Side-chain substitutions in a nanobody against a PUA-like domain

An arginine near the C-terminus of the target lies where the CDR1 and CDR2 loops of the starting nanobody converge. The target is an rRNA small subunit methyltransferase F RNA-binding PUA-like domain-containing protein from a candidate division WOR-3 bacterium. All structures and outcomes here are computed, not measured.

Target: MVEKILKEIKNRFGIPEEVFTNWKLVLAGDLWIMSDEAYAFPIKNFSRRGIRLVRVYRDGYKLTTAGIQIFGKYATRNVLEISPEQVEDYLEGKDLFMNSSNVENGQVIVKCGDDYLGSGLYVNGKIKNQLPKGRRWY

Starting nanobody: QVQLQESGGGLVQPGGSLRLSCIASGRTYGISAIGWFRQVPGKERTFVSGINIFEEEIYYVNSVKGRFTISRDRAKNTVYLQMNSLKPEDTAVYYCAAGVLSDMKIYWGQGTQVTVSS

Structure prediction before any mutation:
């Protein structure tokens, strides 16, 4: 099951499965990073359950904003660059409007420069904001 | 880069109250967790309370549960620790700490002294 999830993430975003080999991944409804690894932030200090990496739905998988912030730098597909002027709107939880031929409809990774900000849902020129409410400024 | 600035420490009698504040600045969108640690001279920093921002979960060490309350004001990028029913054993330097997933680092404030003196 974990291998299927990682393959689907690779298919959508091009993130190699190998980037996860040094992480303790646990499937408990969703896919979680449950322990500190060689590269790991000391998760237990701020989270008793670890970091949610992938949400599991009956009809698919969604890489979380936390997963994007850790692993988005390895993505090669469905990564949407936004302008510096759009960053504040995105971080405030607003939807964005932009026509892009470089992404497919569905989940996208939103970035600006080297900053991998979070999740969005792209549908024909509109990006529905999927930044968790806790990450929003307002 | 994230910068943290604490305030609100001081001297208080047992049973008294203080409210600590921590203002975050810099690349704050990357903060996944934020909270408070404390340190008594000669000992390691220990966890007091924290917020997991992505999961919207709040944690307390057992010794402060029911007496301390952590909260935040998202518009001000500020985290608060309301400390009630203070005891001499709460005397410590209190540090704000933020965890940032993109660089896998903990960022620390300079600390604010809390002294509970009988």
């Amino acid at each position: 099951m974990v291998e299927k999830i990682l393959k689907e993430i690779k298919n959508r975003f091009g993130i190699p499965e190998e980037v996860f080999t040094n992480w303790k991944l646990v499937l408990a409804g969703d896919l979680w990073i449950m322990s500190d690894e060689a590269y790991a932030f000391p998760i237990k200090n701020f989270s008793r359950r670890g970091i949610r990496l992938v949400r599991v739905y009956r009809d698919g998988y969604k890489l979380t904003t936390a997963g994007i912030q850790i692993f988005g730098k390895y993505a090669t597909r469905n990564v949407l660059e936004i302008s510096p002027e759009q960053v504040e709107d995105y971080l405030e939880g607003k939807d964005l409007f932009m026509n892009s031929s470089n992404v497919e409809n569905g989940q996208v990774i939103v970035k600006c420069g080297d900053d991998y900000l979070g999740s969005g849902l792209y549908v024909n020129g509109k990006i529905k904001n999927q930044l968790p409410k806790g990450r929003r400024w307002y | 880069q994230v910068q943290l600035q604490e305030s609100g420490g001081g001297l208080v009698q047992p049973g008294g109250s203080l409210r600590l504040s921590c203002i975050a600045s810099g690349r704050t969108y990357g903060i996944s967790a934020i909270g408070w640690f404390r340190q008594v001279p000669g000992k390691e920093r220990t966890f007091v309370s924290g917020i997991n921002i992505f999961e919207e979960e709040i944690y307390y060490v057992n010794s402060v549960k029911g007496r301390f309350t952590i909260s935040r004001d998202r518009a001000k990028n500020t985290v608060y620790l309301q400390m009630n029913s203070l005891k001499p054993e709460d005397t410590a330097v209190y540090y704000c700490a933020a965890g940032v997933l993109s660089d896998m680092k903990i960022y620390w404030g300079q600390g604010t002294q809390v002294t509970v003196s009988s």

Numbering is sequential along each chain, without an antibody scheme, so the target's arginine is Arg135. Substitutions are always in the nanobody. Each mutant is made from, and compared with, the working design, which is the best so far.

1. T28V changes CDR1 Thr28, which grazes the target's Trp137, and I53E changes CDR2 Ile53, which rests on its Gly134 and Arg135. Predicted affinity decreases sharply. No reliable pose emerges, so the loss cannot be traced to either substitution.

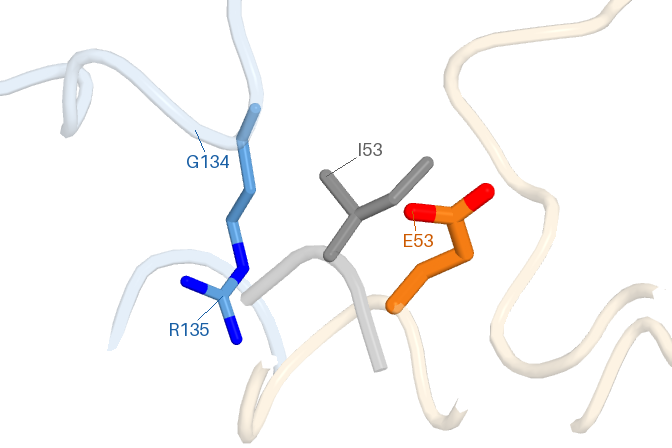
I53E beside the target's Gly134 and Arg135, with the old side chain gray, the new one orange and target residues blue. Only one of the repeated predictions is pictured each time, with dashes for its possible hydrogen bonds; the description keeps to bonds found in a majority of the models.

2. M104L replaces CDR3 Met104, which lies against the target's Trp23. The substitution is predicted to be neutral and is not kept. Leucine meets the same ring, suggesting that either hydrophobic side chain serves.

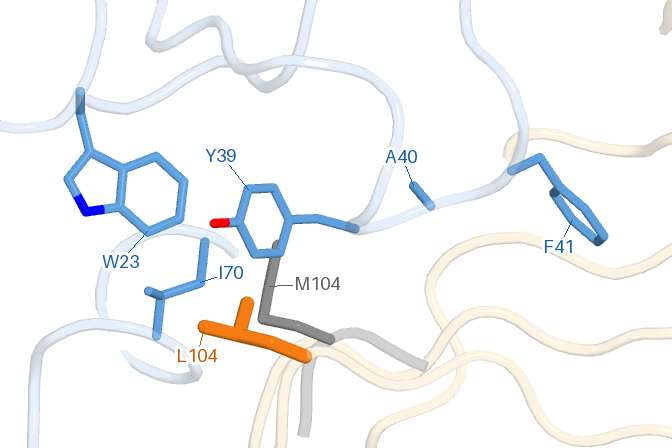
M104L with the target's Trp23, Phe41 and Ile70.

3. F54I alters CDR2 Phe54, in contact with the target's Ala66 and Arg135, while G99W alters CDR3 Gly99, at the edge of its Phe41. Predicted binding is weaker. Isoleucine retains only Arg135, tryptophan reaches the target's Glu37, Phe41, Phe46 and Ile51, and the nanobody's Ser32 gains a hydrogen bond to Arg135. The added contacts may not repay the cost of accommodating an indole or losing the phenyl ring.

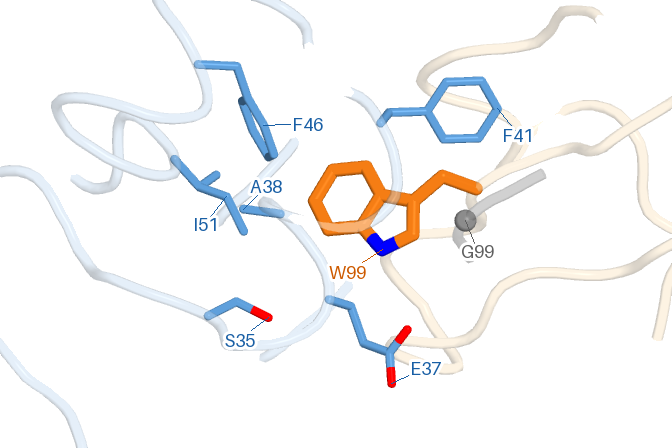
G99W among the target's Glu37, Phe41, Phe46 and Ile51.

4. This mutant combines R27N, Y29E and L101I. In CDR1, Arg27 forms a salt bridge with the target's Asp115, and Tyr29 covers its Leu91, Asp115 and Leu117, hydrogen bonding to Asp115 and, through the backbone, to Arg135. CDR3 Leu101 nestles against the target's Ile51, Ala66 and Ile70. The trio is predicted to destabilize the complex severely, leaving no dependable pose. Removing a positive charge and adding a negative one near Asp115 is a plausible cause, though not an isolated one.

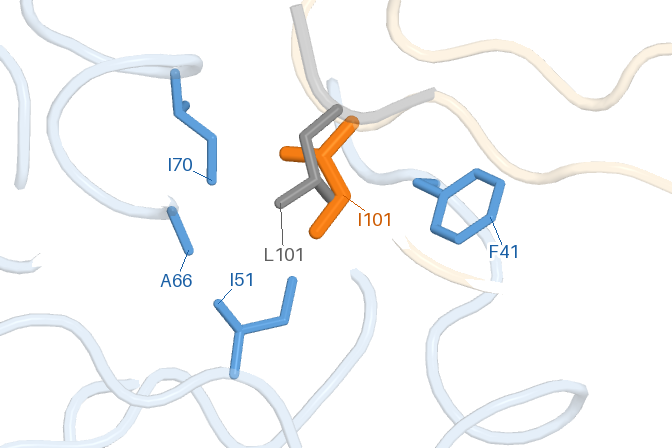
L101I, laid onto the earlier design's pose, with the target's Ile51, Ala66 and Ile70.

5. I31W enlarges CDR1 Ile31, whose contact is a backbone hydrogen bond with the target's Arg135. It is predicted to be strongly deleterious. The pose becomes uncertain, perhaps because the loop cannot house an indole and keep its shape.

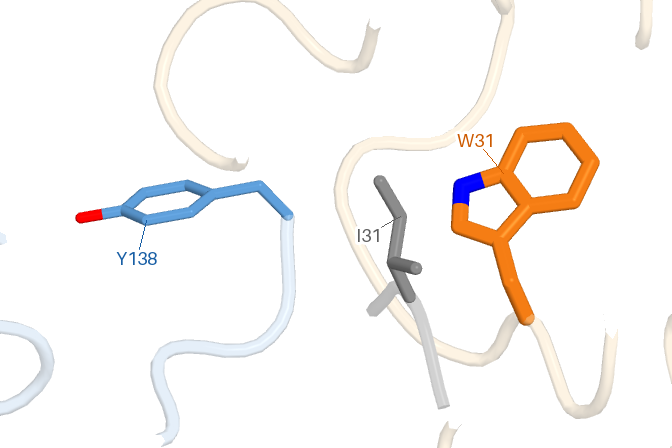
I31W near the target's Tyr138.

6. I51D changes the nanobody's Ile51 in CDR2, which has no steady target contact, and I106L changes CDR3 Ile106, which lies on the target's Phe41 and Pro42. Predicted affinity increases, and this mutant becomes the working design.

The pose shifts: aspartate skims the target's Phe46, and leucine keeps only Pro42. The nanobody's Ala33 and Ile34 reach the target's Ile43 and Trp137, respectively, and its Asn52 hydrogen bonds to the Phe46 backbone, while some contacts with Gly134 and Arg135 lapse. The benefit may come from this resettling, but neither substitution can be credited alone.

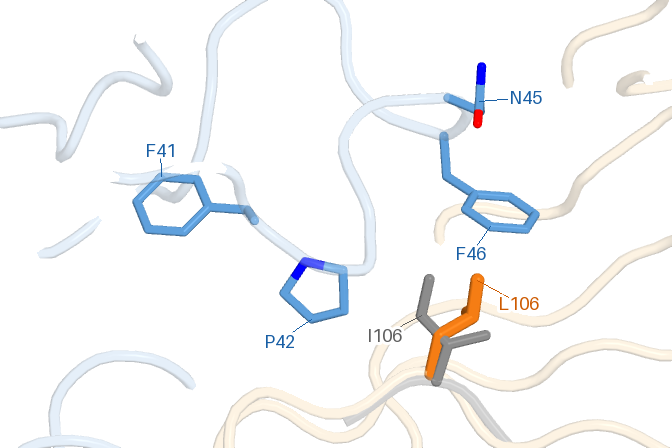
I106L with the target's Phe41, Pro42, Asn45 and Phe46.

7. R27K and T28P alter the CDR1 residues that pair with the target's Asp115 and brush its Trp137. E55Y replaces CDR2 Glu55, which contacts the target's Trp32 and forms salt bridges with its Arg49 and Arg52. Predicted binding is much weaker. Lysine preserves the Asp115 bridge, proline rests on Trp137, and tyrosine meets the target's Trp32 and Ile51 and hydrogen bonds to its Gly50 and Arg52 backbone. Losing the glutamate's charge pairing may be costly, although proline could also strain CDR1.

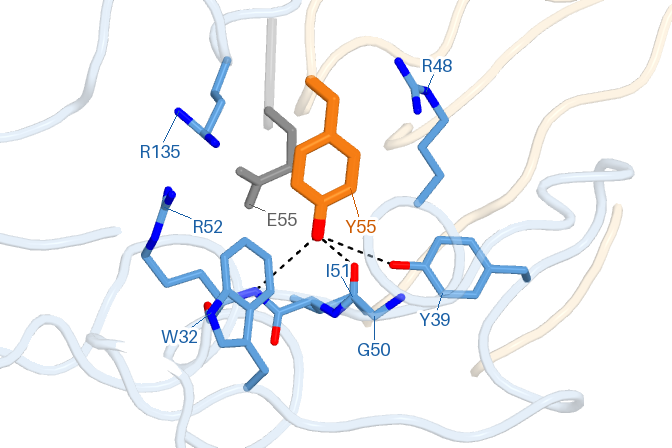
E55Y with the target's Trp32, Gly50, Ile51 and Arg52.

8. I53K puts lysine in place of CDR2 Ile53, which now leans on the target's Trp137. Predicted affinity decreases steeply. Lysine lies against Arg135 instead, and the nanobody's Ala33 and Leu101 lose the target's Ile43. Since the glutamate-bearing mutant also fared poorly, the position may need a nonpolar side chain.

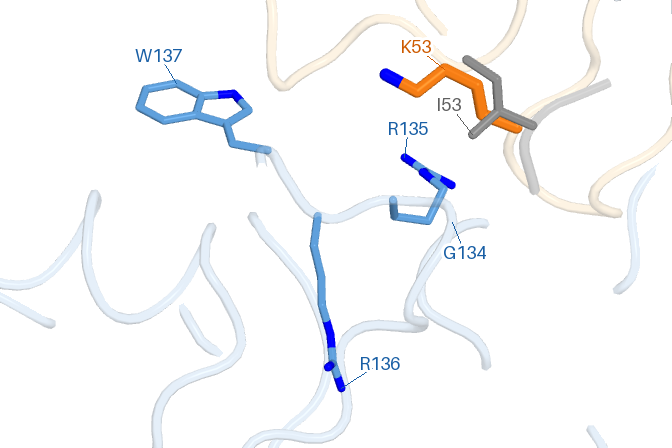
I53K beside the target's Gly134, Arg135, Arg136 and Trp137.

9. Y29K, A33G and V100L come together. In CDR1, Tyr29 sits on the target's Leu91, Asp115 and Leu117, and Ala33 on its Ile43 and Phe46; CDR3 Val100 just reaches its Pro42. The combination is predicted to be highly deleterious. No trustworthy pose remains, though the loss of nonpolar surface at both CDR1 positions could be responsible.

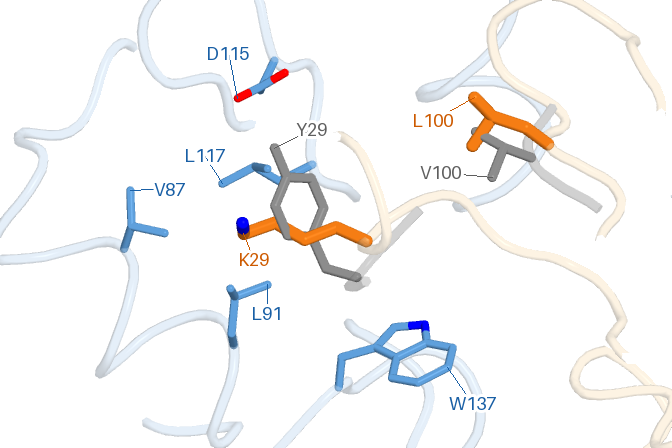
Y29K and V100L with the target's Val87, Leu91, Asp115, Leu117 and Trp137.

10. I53K is paired with M104L, replacing the CDR2 isoleucine on the target's Trp137 and the CDR3 methionine now spanning its Trp23, Phe41 and Pro42. The pair is predicted to destabilize the complex greatly. Lysine hardly reaches Gly134 and Arg135, leucine keeps only Trp23, and the Ile43 contacts again disappear. Given the single mutants, lysine is the likelier cause.

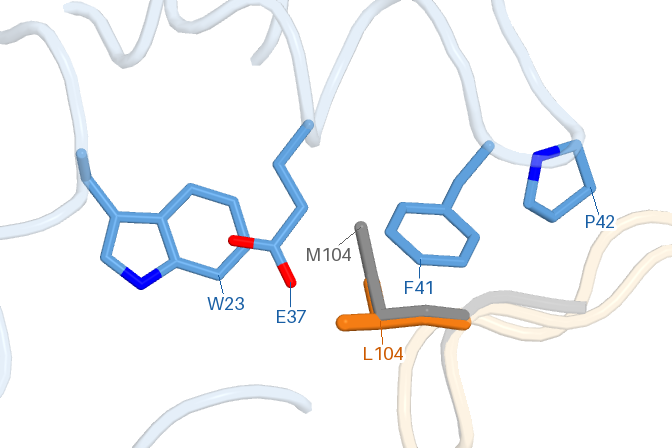
M104L with the target's Trp23, Glu37, Phe41 and Pro42.

11. F54D and Y59Q in CDR2 accompany M104L in CDR3. Phe54 now contacts the target's Thr65, Ala66 and Gln69; Tyr59 its Phe46, Ser47 and Arg48; and Met104 its Trp23, Phe41 and Pro42. Predicted binding is stronger, and all three are carried forward.

Aspartate forms a salt bridge with the target's Arg135, glutamine hydrogen bonds to its Phe46 backbone, and leucine stays on Trp23. The nanobody's Tyr29, Ile53 and Arg72 also regain their hold on the Gly134–Arg135 segment. The new charge pair, which neither phenylalanine nor isoleucine could offer, is an attractive explanation, but F54D is not tested alone.

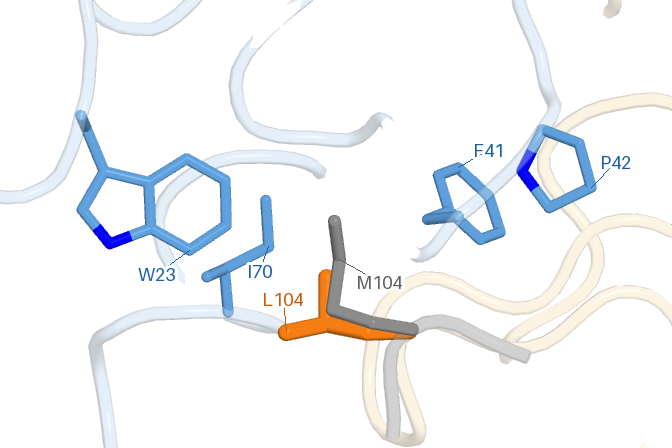
M104L with the target's Trp23, Phe41, Pro42 and Ile70.

12. A33I enlarges CDR1 Ala33, on the target's Ile43 and Phe46, and K105M replaces CDR3 Lys105, at the fringe of its Phe41. Predicted affinity is essentially unchanged, so neither is retained. Isoleucine adds Phe41 and methionine remains peripheral, while the nanobody's Asn52 loses its hydrogen bond to Phe46. Gains and losses may cancel.

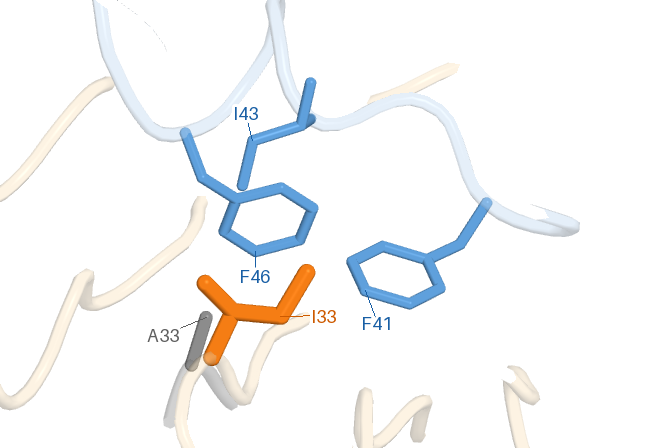
A33I with the target's Phe41, Ile43 and Phe46.

13. E57Q removes the charge of CDR2 Glu57, which forms a salt bridge with the target's Arg49. The change is predicted to be neutral, and the working design stands. Glutamine only skirts the target's Phe46 and Ser47. The lost bridge apparently contributes little, as is common when water competes for both charges.

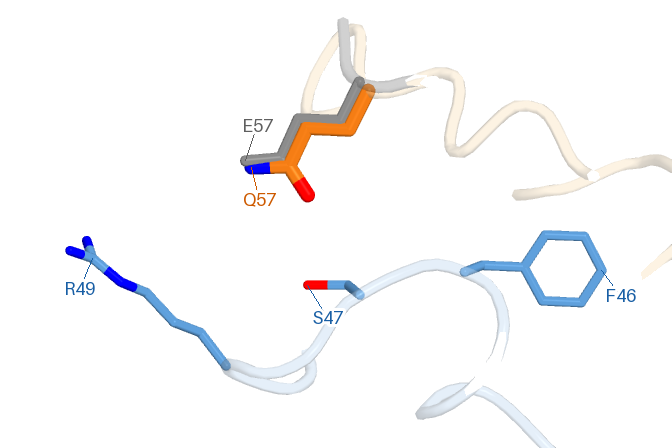
E57Q near the target's Phe46, Ser47 and Arg49.

14. Y29L replaces CDR1 Tyr29, which covers the target's Leu91 and Leu117 and hydrogen bonds to its Asp115. V100F enlarges CDR3 Val100, now grazing the target's Phe41. Predicted binding is far weaker. Leucine occupies the same patch and adds the target's Val87, but the hydrogen bonds to Asp115 and Arg135 are gone, and phenylalanine finds no stable partner. Hydrophobicity alone may be insufficient at position 29, although V100F could share the cost.

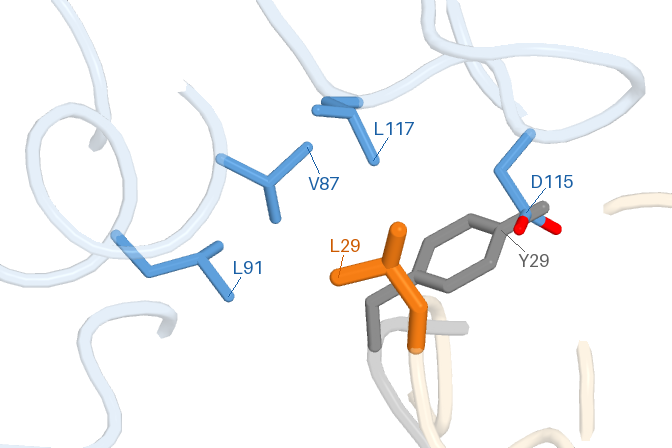
Y29L, with the old binder laid onto the new pose, beside the target's Val87, Leu91, Asp115 and Leu117.

15. S32A removes the hydroxyl of CDR1 Ser32, which lightly touches the target's Phe41, Ile43 and Arg135. It is predicted to stabilize the complex and joins the working design. Alanine remains only loosely in touch with Ile43 and Arg135, and the nanobody's Leu104 takes over the target's Pro42 from Leu106. The contacts do not clearly explain the gain; a methyl group may suit these partly nonpolar surroundings better than a hydroxyl.

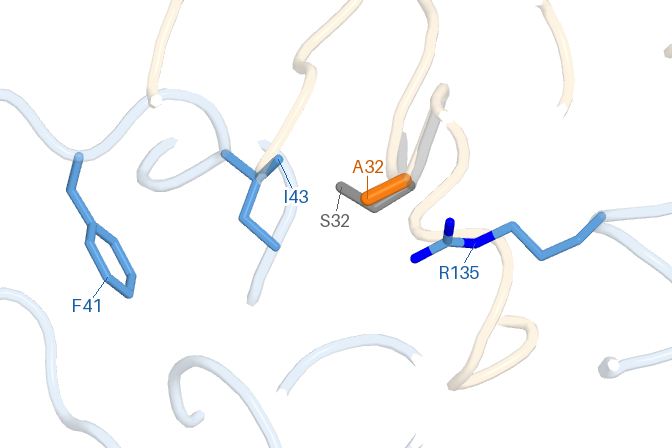
S32A with the target's Phe41, Ile43 and Arg135.

16. I34F places a ring at CDR1 Ile34, which borders the target's Phe46 and Trp137. Predicted affinity decreases. Phenylalanine only brushes Phe46, and despite some new contacts elsewhere, the nanobody's Ala33 and Leu101 lose the target's Ile43 and Ile51, respectively. The larger side chain probably disturbs its neighbors.

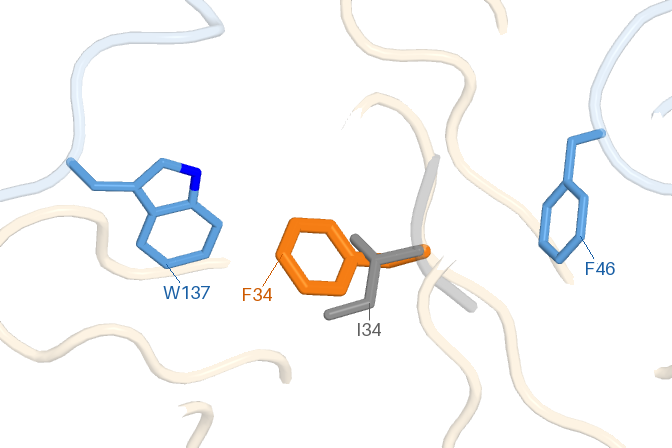
I34F near the target's Phe46 and Trp137.

The best design overall is mutant 15, carrying S32A, I51D, F54D, Y59Q, M104L and I106L. Its predicted binding is far stronger than that of the starting nanobody, and its interface is modelled with confidence.

Final nanobody: QVQLQESGGGLVQPGGSLRLSCIASGRTYGIAAIGWFRQVPGKERTFVSGDNIDEEEIQYVNSVKGRFTISRDRAKNTVYLQMNSLKPEDTAVYYCAAGVLSDLKLYWGQGTQVTVSS

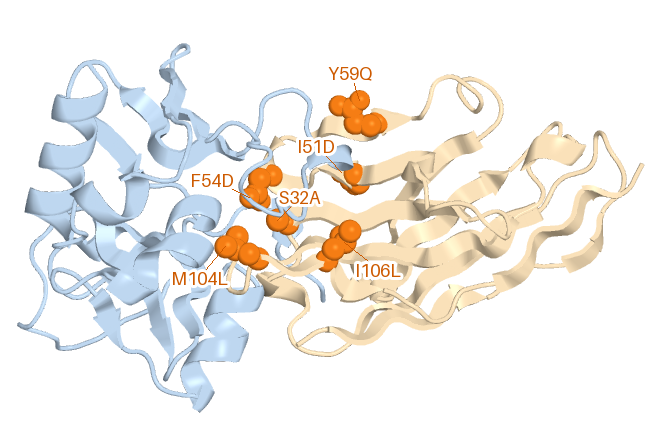
The final complex, with the target pale blue, the nanobody pale orange and side chains that differ from the start as orange spheres.

The predictions favor a binder that combines specific charge pairs with modestly sized nonpolar side chains. Acidic residues at nanobody positions 54 and 55 meet the target's Arg135 and Arg52, and a basic residue at 27 meets its Asp115, whereas the charge at 57 appears dispensable. Tyr29 covers the target's Leu91 and Leu117, and every mutant lacking it fares much worse, though each carries other substitutions.

Nonpolar contacts come from the nanobody's Ile53 on the target's Gly134, Leu101 on its Ile51, Ala66 and Ile70, and leucine or methionine at 104 on its Trp23. Alanine is preferred to serine at 32. The framework also takes part, although it is never varied: Phe37 and Phe47 cover the target's Asn45 and Phe46, while Arg72 and Arg74 hydrogen bond to the backbone of its Gly134 and Lys133.

The clearest substitutions to avoid are lysine at 53, tryptophan at 31 and phenylalanine at 34, each predicted to be deleterious on its own. Large rings at 55, 99 and 100 are also suspect, on the weaker evidence of combined mutants.